Q: A leucine on a helix, between a glutamate and a valine, marks the site on this target, an AMP-binding enzyme from Microbacteriaceae. The binder is a nanobody, numbered sequentially along its chain.

Target: MGGELVAPVEVELVLSGGPGVSQAFVAGIPDDRYGEVGWAWIVANEDAVIDERELLAHARTHLAPFKVPRGITVLTAEELPMTTTGKIQKYLLVQRITG

Starting binder: QVQLVESGGGLVQAGGSLRLSCAASGNIGSINLTGWYRQTPGSQRELVATIFSENGNYAGNTNYVDSVKGRFTISGDNAKNTVYLQMSSLKPEDTAVYYCNLLTRYYDRTKAYNYWGQGTQVTVSS

The predicted pose of the binder on its target:
């Protein structure tokens, strides 16, 4: 259930192959019942619209149920929190949900 | 380009065993999810088992549908670019065409690529 029980790169791999997805980032977020659950942040291909139901259905065809993210948030590339060297700062993504 | 070739299917008596192989050729990425799926006529293709690897390390990150747990084992051999499905205690309901699927990502890219094999028939007689 937490990030240590699910490799984010495996889930990111599956989501990156989903319809309309350019980039996928996965991290754990706090959950009162399970301690931590997976969440996905998605950047769409140019002019694509992400359908959350369709994307999660895609994930279910490739992943065990406990690995499927609880939900997704769609972002533009400009909204991604990056370091000056171009590294994704996932903790800021998580903070946006928890704060 | 990646091509997947399944082999090892055939006719076997109930209770018997088969080992399916999925040999991958071409430029395979460094982050891979390989799976076996099966399909009977008139039905949707269903997941059987998956194995995840990163940089050729198959470190036991596997998944199985409940109906095959304890009977089927998925494994990989990095040196041969081949993933196996060891099928034991076969039942007539395991009869289907078995397909290999590879979802692969190249190290310096964000997009994942999806490849399917042509399928191999498994027939389990009573």
């Amino acid at each position: 259930m937490g990030g240590e029980l699910v490799a984010p790169v495996e889930v990111e791999l599956v989501l990156s192959g989903g319809p309309g997805v350019s980039q996928a980032f996965v991290a754990g977020i706090p959950d009162d019942r399970y301690g931590e659950v997976g969440w996905a942040w998605i950047v769409a291909n140019e002019d694509a619209v992400i359908d959350e139901r369709e994307l999660l259905a895609h994930a279910r065809t490739h992943l065990a149920p406990f690995k499927v993210p609880r939900g997704i948030t769609v972002l533009t590339a400009e909204e991604l929190p990056m370091t000056t060297t171009g590294k994704i700062q996932k903790y800021l993504l998580v903070q946006r949900i928890t704060g | 380009q990646v091509q997947l070739v399944e082999s090892g299917g055939g006719l076997v008596q109930a209770g018997g065993s088969l080992r399916l192989s999925c040999a991958a050729s071409g430029n395979i990425g460094s982050i891979n999810l390989t799976g076996w799926y099966r399909q009977t006529p008139g039905s949707q293709r269903e997941l059987v088992a998956t194995i995840f690897s990163e940089n050729g390390n198959y470190a036991g990150n596997t998944n199985y549908v409940d109906s095959v747990k304890g009977r089927f084992t998925i494994s990989g051999d990095n040196a041969k670019n081949t993933v196996y499905l060891q099928m034991s205690s076969l039942k007539p309901e395991d009869t289907a065409v078995y397909y290999c699927n590879l979802l692969t990502r190249y190290y310096d890219r964000t997009k994942a690529y999806n490849y399917w094999g042509q399928g191999t028939q498994v027939t389990v007689s009573s």

What does the evidence rest on?

A: Every structure and binding outcome here comes from computation, with nothing measured.

Q: The starting binder has no reliable pose, so its CDR1 residue Ile31 has no assignable contacts. Does Ile31→His strengthen binding?

A: Yes, predicted binding strengthens greatly, and this becomes the running best. A defined pose appears, with His31 against the target's Val9. That contact may help seat the loop.

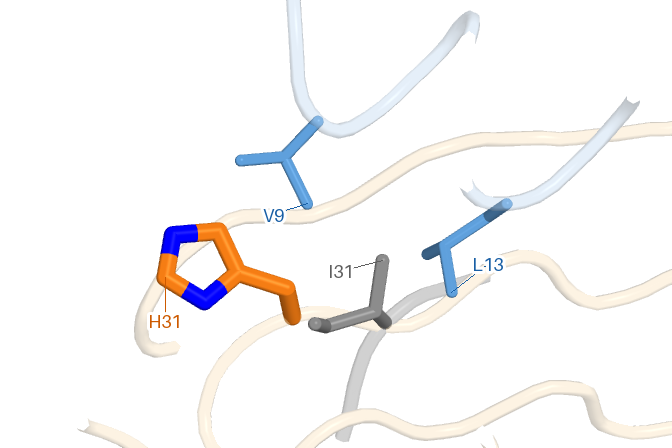
Ile31→His near target Val9 and Leu13, with the old side chain gray, the new one orange and target residues blue. Only one of the repeated predictions is pictured each time, with dashes for its possible hydrogen bonds; the description keeps to bonds found in a majority of the models.

Q: In CDR2, Thr50 grazes target His62, while Phe52 rests on target Val9, Glu10 and Leu13. Assess whether Thr50→Asp with Phe52→His damages binding.

A: It does; modelled binding suffers badly. No dependable pose remains. Added polarity may suit this largely greasy patch poorly, though neither substitution can be singled out.

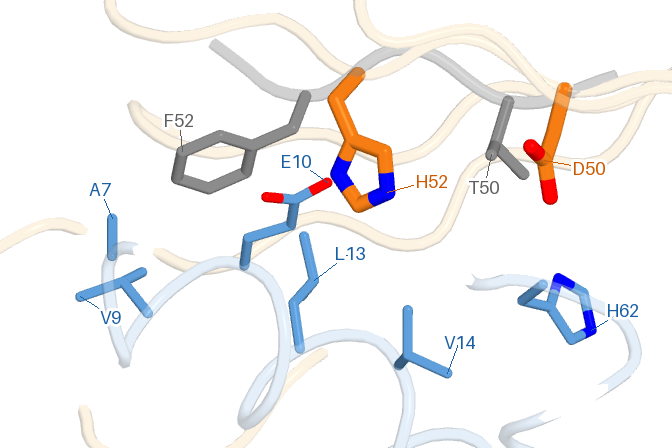
Thr50→Asp and Phe52→His near target Val9, Glu10, Leu13 and His62.

Q: CDR1's Asn32 brushes target Leu13. Can you tell me whether Asn32→Tyr with Phe52→Arg damages the interface?

A: Yes, binding is expected to suffer severely. The pose again becomes uncertain. A flexible, charged arginine may replace the ring poorly, but the tyrosine could also be responsible.

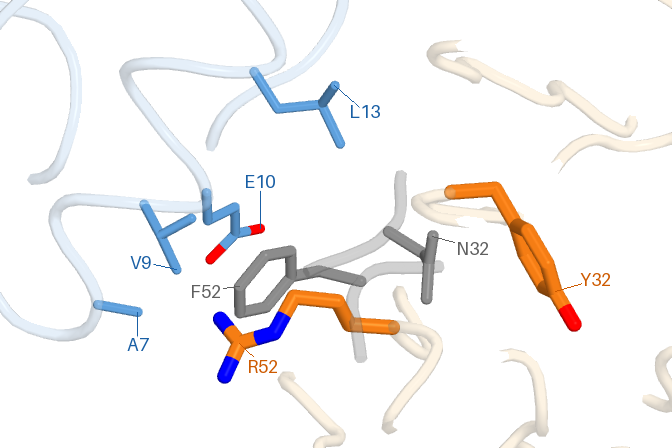
Asn32→Tyr and Phe52→Arg near target Val9, Glu10 and Leu13.

Q: CDR1's Leu33 lies against target Leu13 and Val14. Is binding preserved with Leu33→Trp and Phe52→Trp?

A: No, it's sharply reduced in the prediction. No clear pose emerges, perhaps because two tryptophans crowd the same helix.

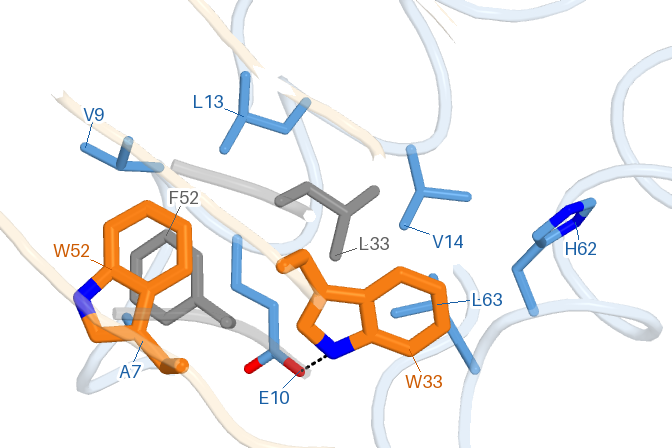
Leu33→Trp and Phe52→Trp near target Val9, Glu10, Leu13 and Val14.

Q: CDR3's Arg105 forms a salt bridge with target Glu12. Is Arg105→Gly beneficial, detrimental or neutral?

A: Strongly detrimental, as computed. Glycine only skims target Leu13, the binder shifts, and its Leu33 leaves target Leu13 and Val14. The salt bridge probably helps hold the orientation.

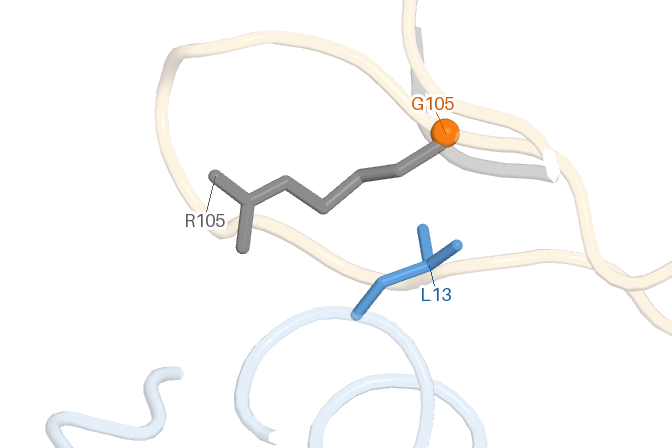
Arg105→Gly near target Leu13, with the old binder overlaid on the new pose.

Q: CDR3's Leu103 contacts target Leu13 and Gly17. Does Leu103→Ile strengthen binding?

A: Yes, predicted binding is plainly stronger, and the running best now includes it. Ile103 keeps only the Leu13 contact, so contacts don't explain the gain. Branching closer to the backbone may steady the loop.

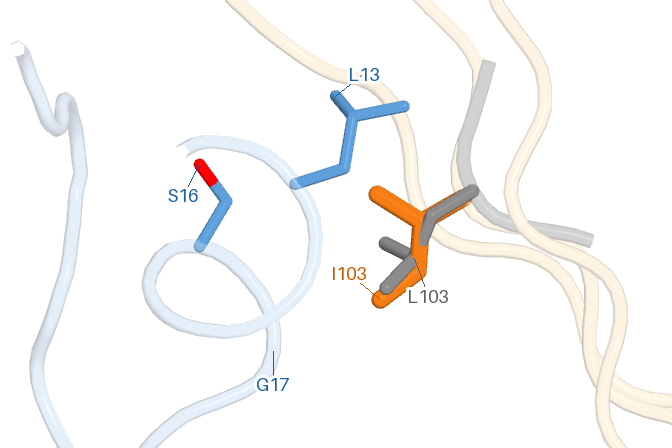
Leu103→Ile near target Leu13, Ser16 and Gly17.

Q: Tyr107 and Tyr113, in CDR3, have no lasting target contact. Assess whether Tyr107→Pro with Tyr113→Asp damages binding.

A: It doesn't; modelled binding clearly improves, and both join the running best. Neither new residue steadily touches the target, but the binder's Lys111 now meets target Gln23. The pair may act through loop shape, and their shares can't be separated.

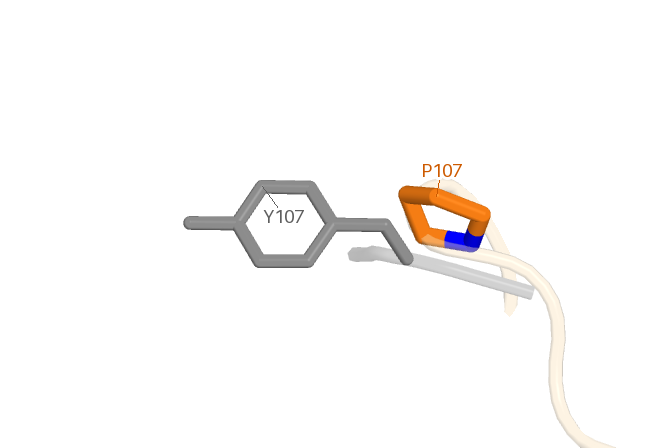
Tyr107→Pro, with no target residue near enough to draw.

Q: The binder's Asn32 still grazes target Leu13, and its Phe52 covers Val9, Glu10 and Leu13. Would Asn32→Asp with Phe52→Tyr damage the interface?

A: Yes, binding likely suffers heavily in the model. Asp32 still grazes Leu13, but the pose moves, Tyr52 misses Val9, and the binder's Leu33 loses its packing. Negative charge near the target's glutamates could contribute.

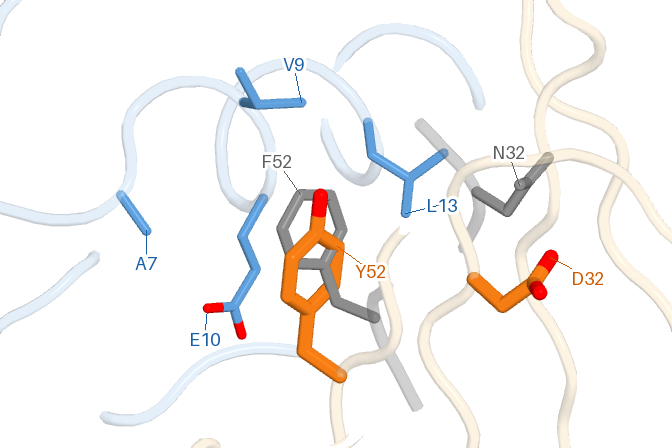
Asn32→Asp and Phe52→Tyr near target Val9, Glu10 and Leu13.

Q: CDR3's Asn114 lightly touches target Gly17. Is binding preserved in the Asn114→Thr variant?

A: No, predicted binding falls steeply. Threonine keeps that faint contact, yet the binder shifts, its Leu33 moving from target Leu13 and Val14 to Glu10. The local contact doesn't explain this; asparagine may support the loop's conformation.

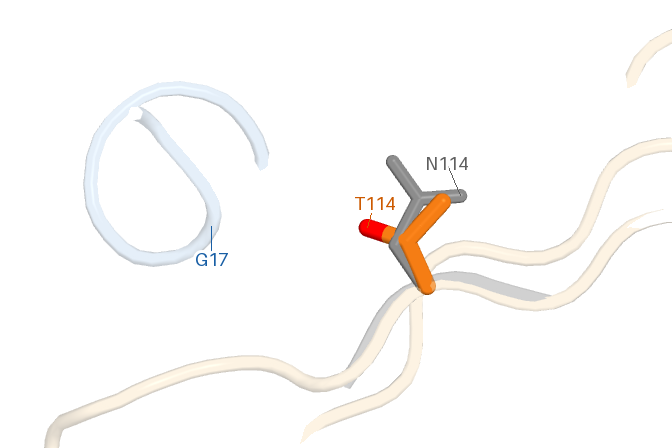
Asn114→Thr near target Gly17, with the old binder superimposed on the new pose.

Q: Take the binder's Phe52 alone, on target Val9, Glu10 and Leu13. Which label fits Phe52→Leu: beneficial, detrimental or neutral?

A: Detrimental, by a large predicted margin. Leucine scarcely reaches those residues, and the binder's His31 and Leu33 lose their original partners as the pose changes. Hydrophobicity alone seems insufficient.

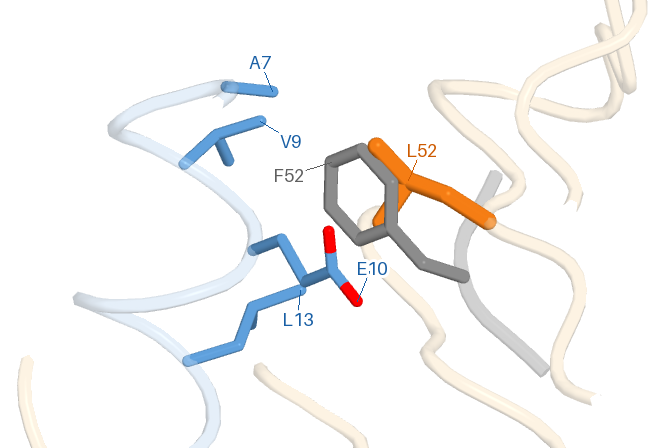
Phe52→Leu near target Val9, Glu10 and Leu13.

Q: Does Phe52→Trp, by itself on that same patch, strengthen binding?

A: No, computed binding gets plainly weaker. Tryptophan touches the same residues, so the contacts give no explanation. Its larger ring system may fit less comfortably.

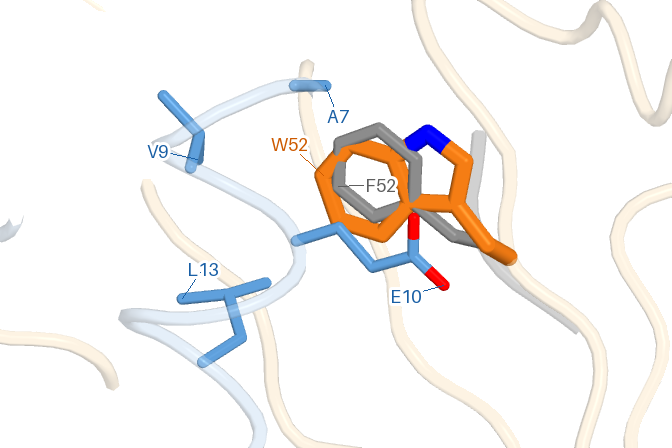
Phe52→Trp beside target Val9, Glu10 and Leu13.

Q: Assess whether Phe52→Tyr alone, facing that patch, damages binding.

A: It doesn't; predicted binding is stable, and the running best keeps phenylalanine. Tyrosine preserves the contacts, presumably because it has the same ring. This implicates Asn32→Asp in the earlier paired loss, alone or in combination with tyrosine.

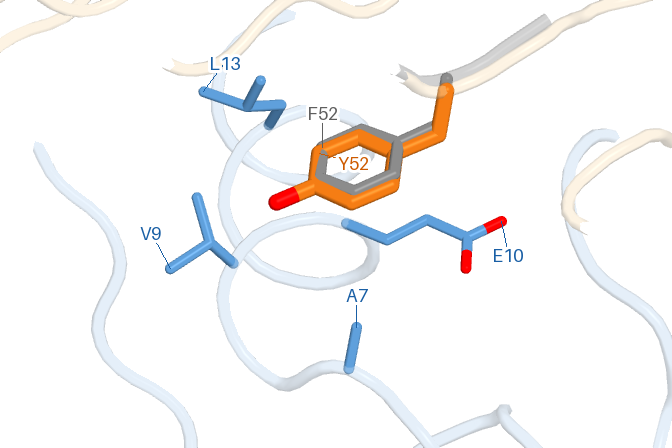
Phe52→Tyr beside target Val9, Glu10 and Leu13.

Q: The binder's Arg105 now pairs with target Glu12, leans on Leu13 and hydrogen-bonds to Ala24's backbone. Its Lys111 touches target Gln23. Can you say whether Arg105→Lys with Lys111→Leu damages the interface?

A: Yes, binding is expected to suffer clearly. Leu111 keeps Gln23, but Lys105 retains only Leu13, and the binder's Thr110 loses its hydrogen bond to Gln23. Lysine probably can't reproduce arginine's reach and multiple donors, though Leu111 may share the blame.

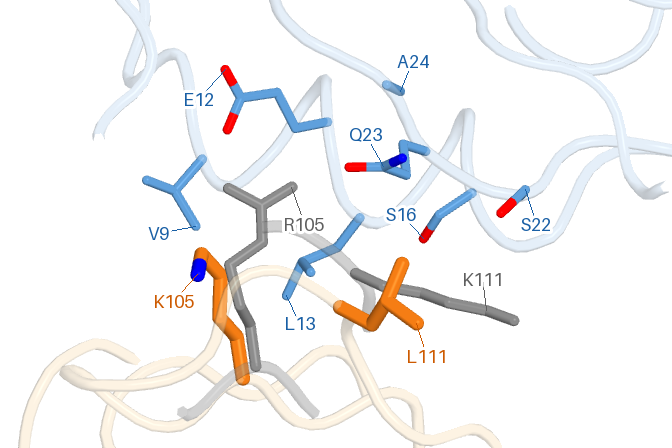
Arg105→Lys and Lys111→Leu near target Glu12, Leu13, Gln23 and Ala24.

Q: CDR3's Ala112 just reaches target Leu13 and Ser16. Is binding preserved with Ala112→Met?

A: No, it's greatly reduced in the model. Methionine presses against target Glu12, Leu13 and Ser16, while the binder's Arg105 comes off Leu13. The longer side chain may intrude on arginine's space.

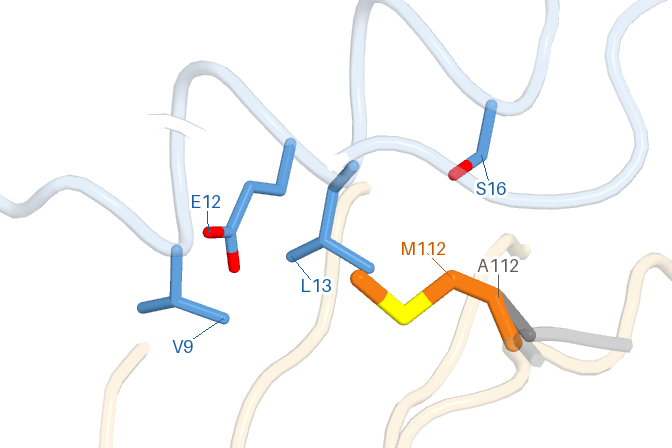
Ala112→Met near target Glu12, Leu13 and Ser16.

Q: The binder's Ile103 sits on target Leu13. Choose a label for Ile103→Tyr: beneficial, detrimental or neutral.

A: Heavily detrimental, by prediction. Tyrosine contacts target Leu13, Val14, Gly17 and His62, and hydrogen-bonds to His58 and His62, but the binder's framework Leu47 leaves target Thr61. Despite the added contacts, the ring may be too bulky here.

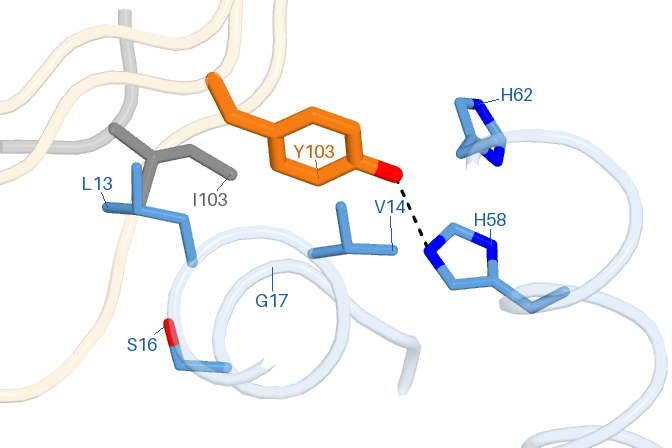
Ile103→Tyr near target Leu13, Val14, Gly17, His58 and His62.

Q: The binder's His31 touches target Val9, and its CDR3 Thr110 hydrogen-bonds to target Gln23 and rests on Phe25. Does His31→Asn with Thr110→Tyr strengthen binding?

A: No, predicted binding stays about the same, and neither is adopted. Asn31 keeps Val9. Tyr110 reaches target Phe25, Met82, Lys87 and Ile88, hydrogen-bonding to Ile88's backbone. Its bond to Gln23 is gone, as is packing by the binder's Arg105 and Lys111, so gains and losses may cancel.

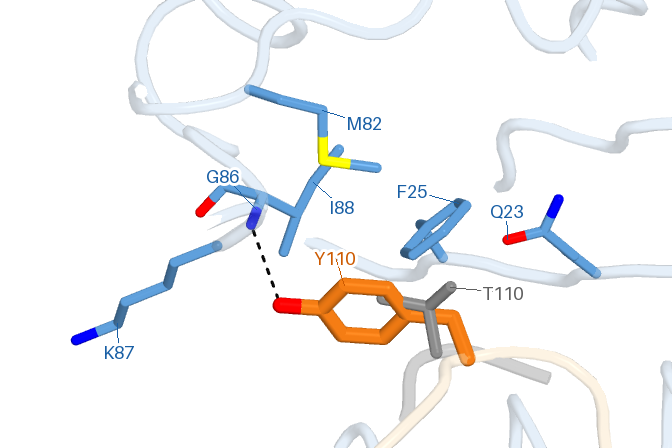
Thr110→Tyr near target Gln23, Phe25, Met82, Lys87 and Ile88.

Q: Returning to the binder's Phe52, on target Val9, Glu10 and Leu13, assess whether Phe52→Ile damages binding.

A: It does; modelled binding plainly suffers. Isoleucine keeps only Glu10, and the binder's Ile103 and Arg105 lose target Leu13. Like leucine, it seems unable to replace a flat ring.

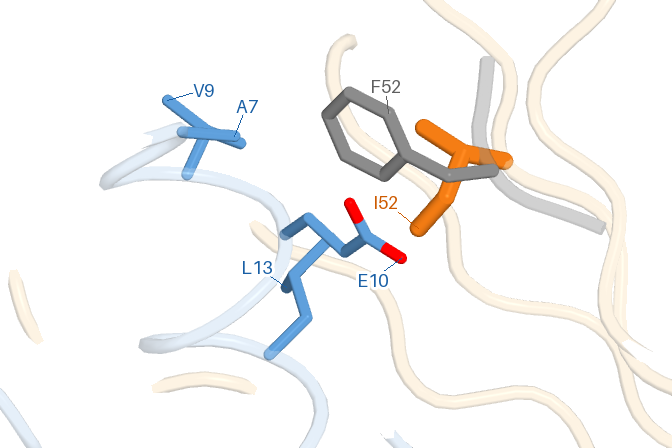
Phe52→Ile near target Val9, Glu10 and Leu13.

Q: Which design is best overall?

A: The one carrying Ile31→His, Leu103→Ile, Tyr107→Pro and Tyr113→Asp. It has a confidently modelled interface and far better predicted binding than the start.

Its sequence: QVQLVESGGGLVQAGGSLRLSCAASGNIGSHNLTGWYRQTPGSQRELVATIFSENGNYAGNTNYVDSVKGRFTISGDNAKNTVYLQMSSLKPEDTAVYYCNLITRYPDRTKADNYWGQGTQVTVSS

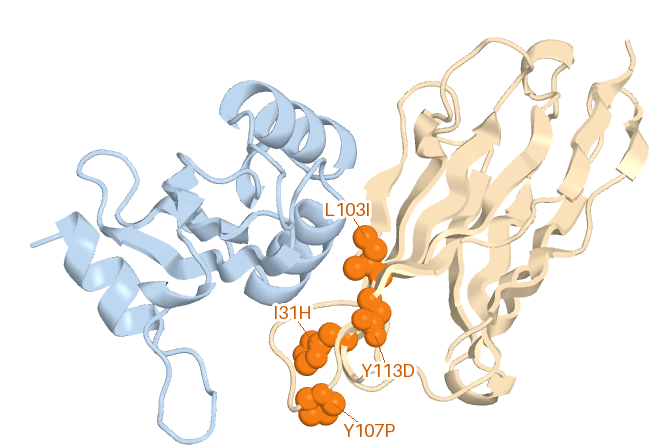
The final complex, with the target pale blue, the binder pale orange and changed side chains as orange spheres.

Q: What does this target want from a binder?

A: The predictions favor close packing around target Leu13 by the binder's Leu33, Phe52, Ile103 and Arg105. Position 52 does best with phenylalanine or tyrosine, 103 with a compact branched side chain, and 105 with arginine, which also engages target Glu12 and the Ala24 backbone. Position 31, beside target Val9, prefers histidine to isoleucine, and asparagine may also serve.

Around that core, the binder's framework Tyr37, Leu47 and Asn63 meet target His62, while Thr110 and Lys111 meet target Gln23. Pro107 and Asp113 are favored as a pair, without steady contact of their own.

The predictions argue against leucine, isoleucine or tryptophan at binder position 52, bulk at 103 or 112, replacing Arg105, threonine at 114 and probably aspartate at 32. Extra contacts bring no predicted gain in the variants where they displace existing ones.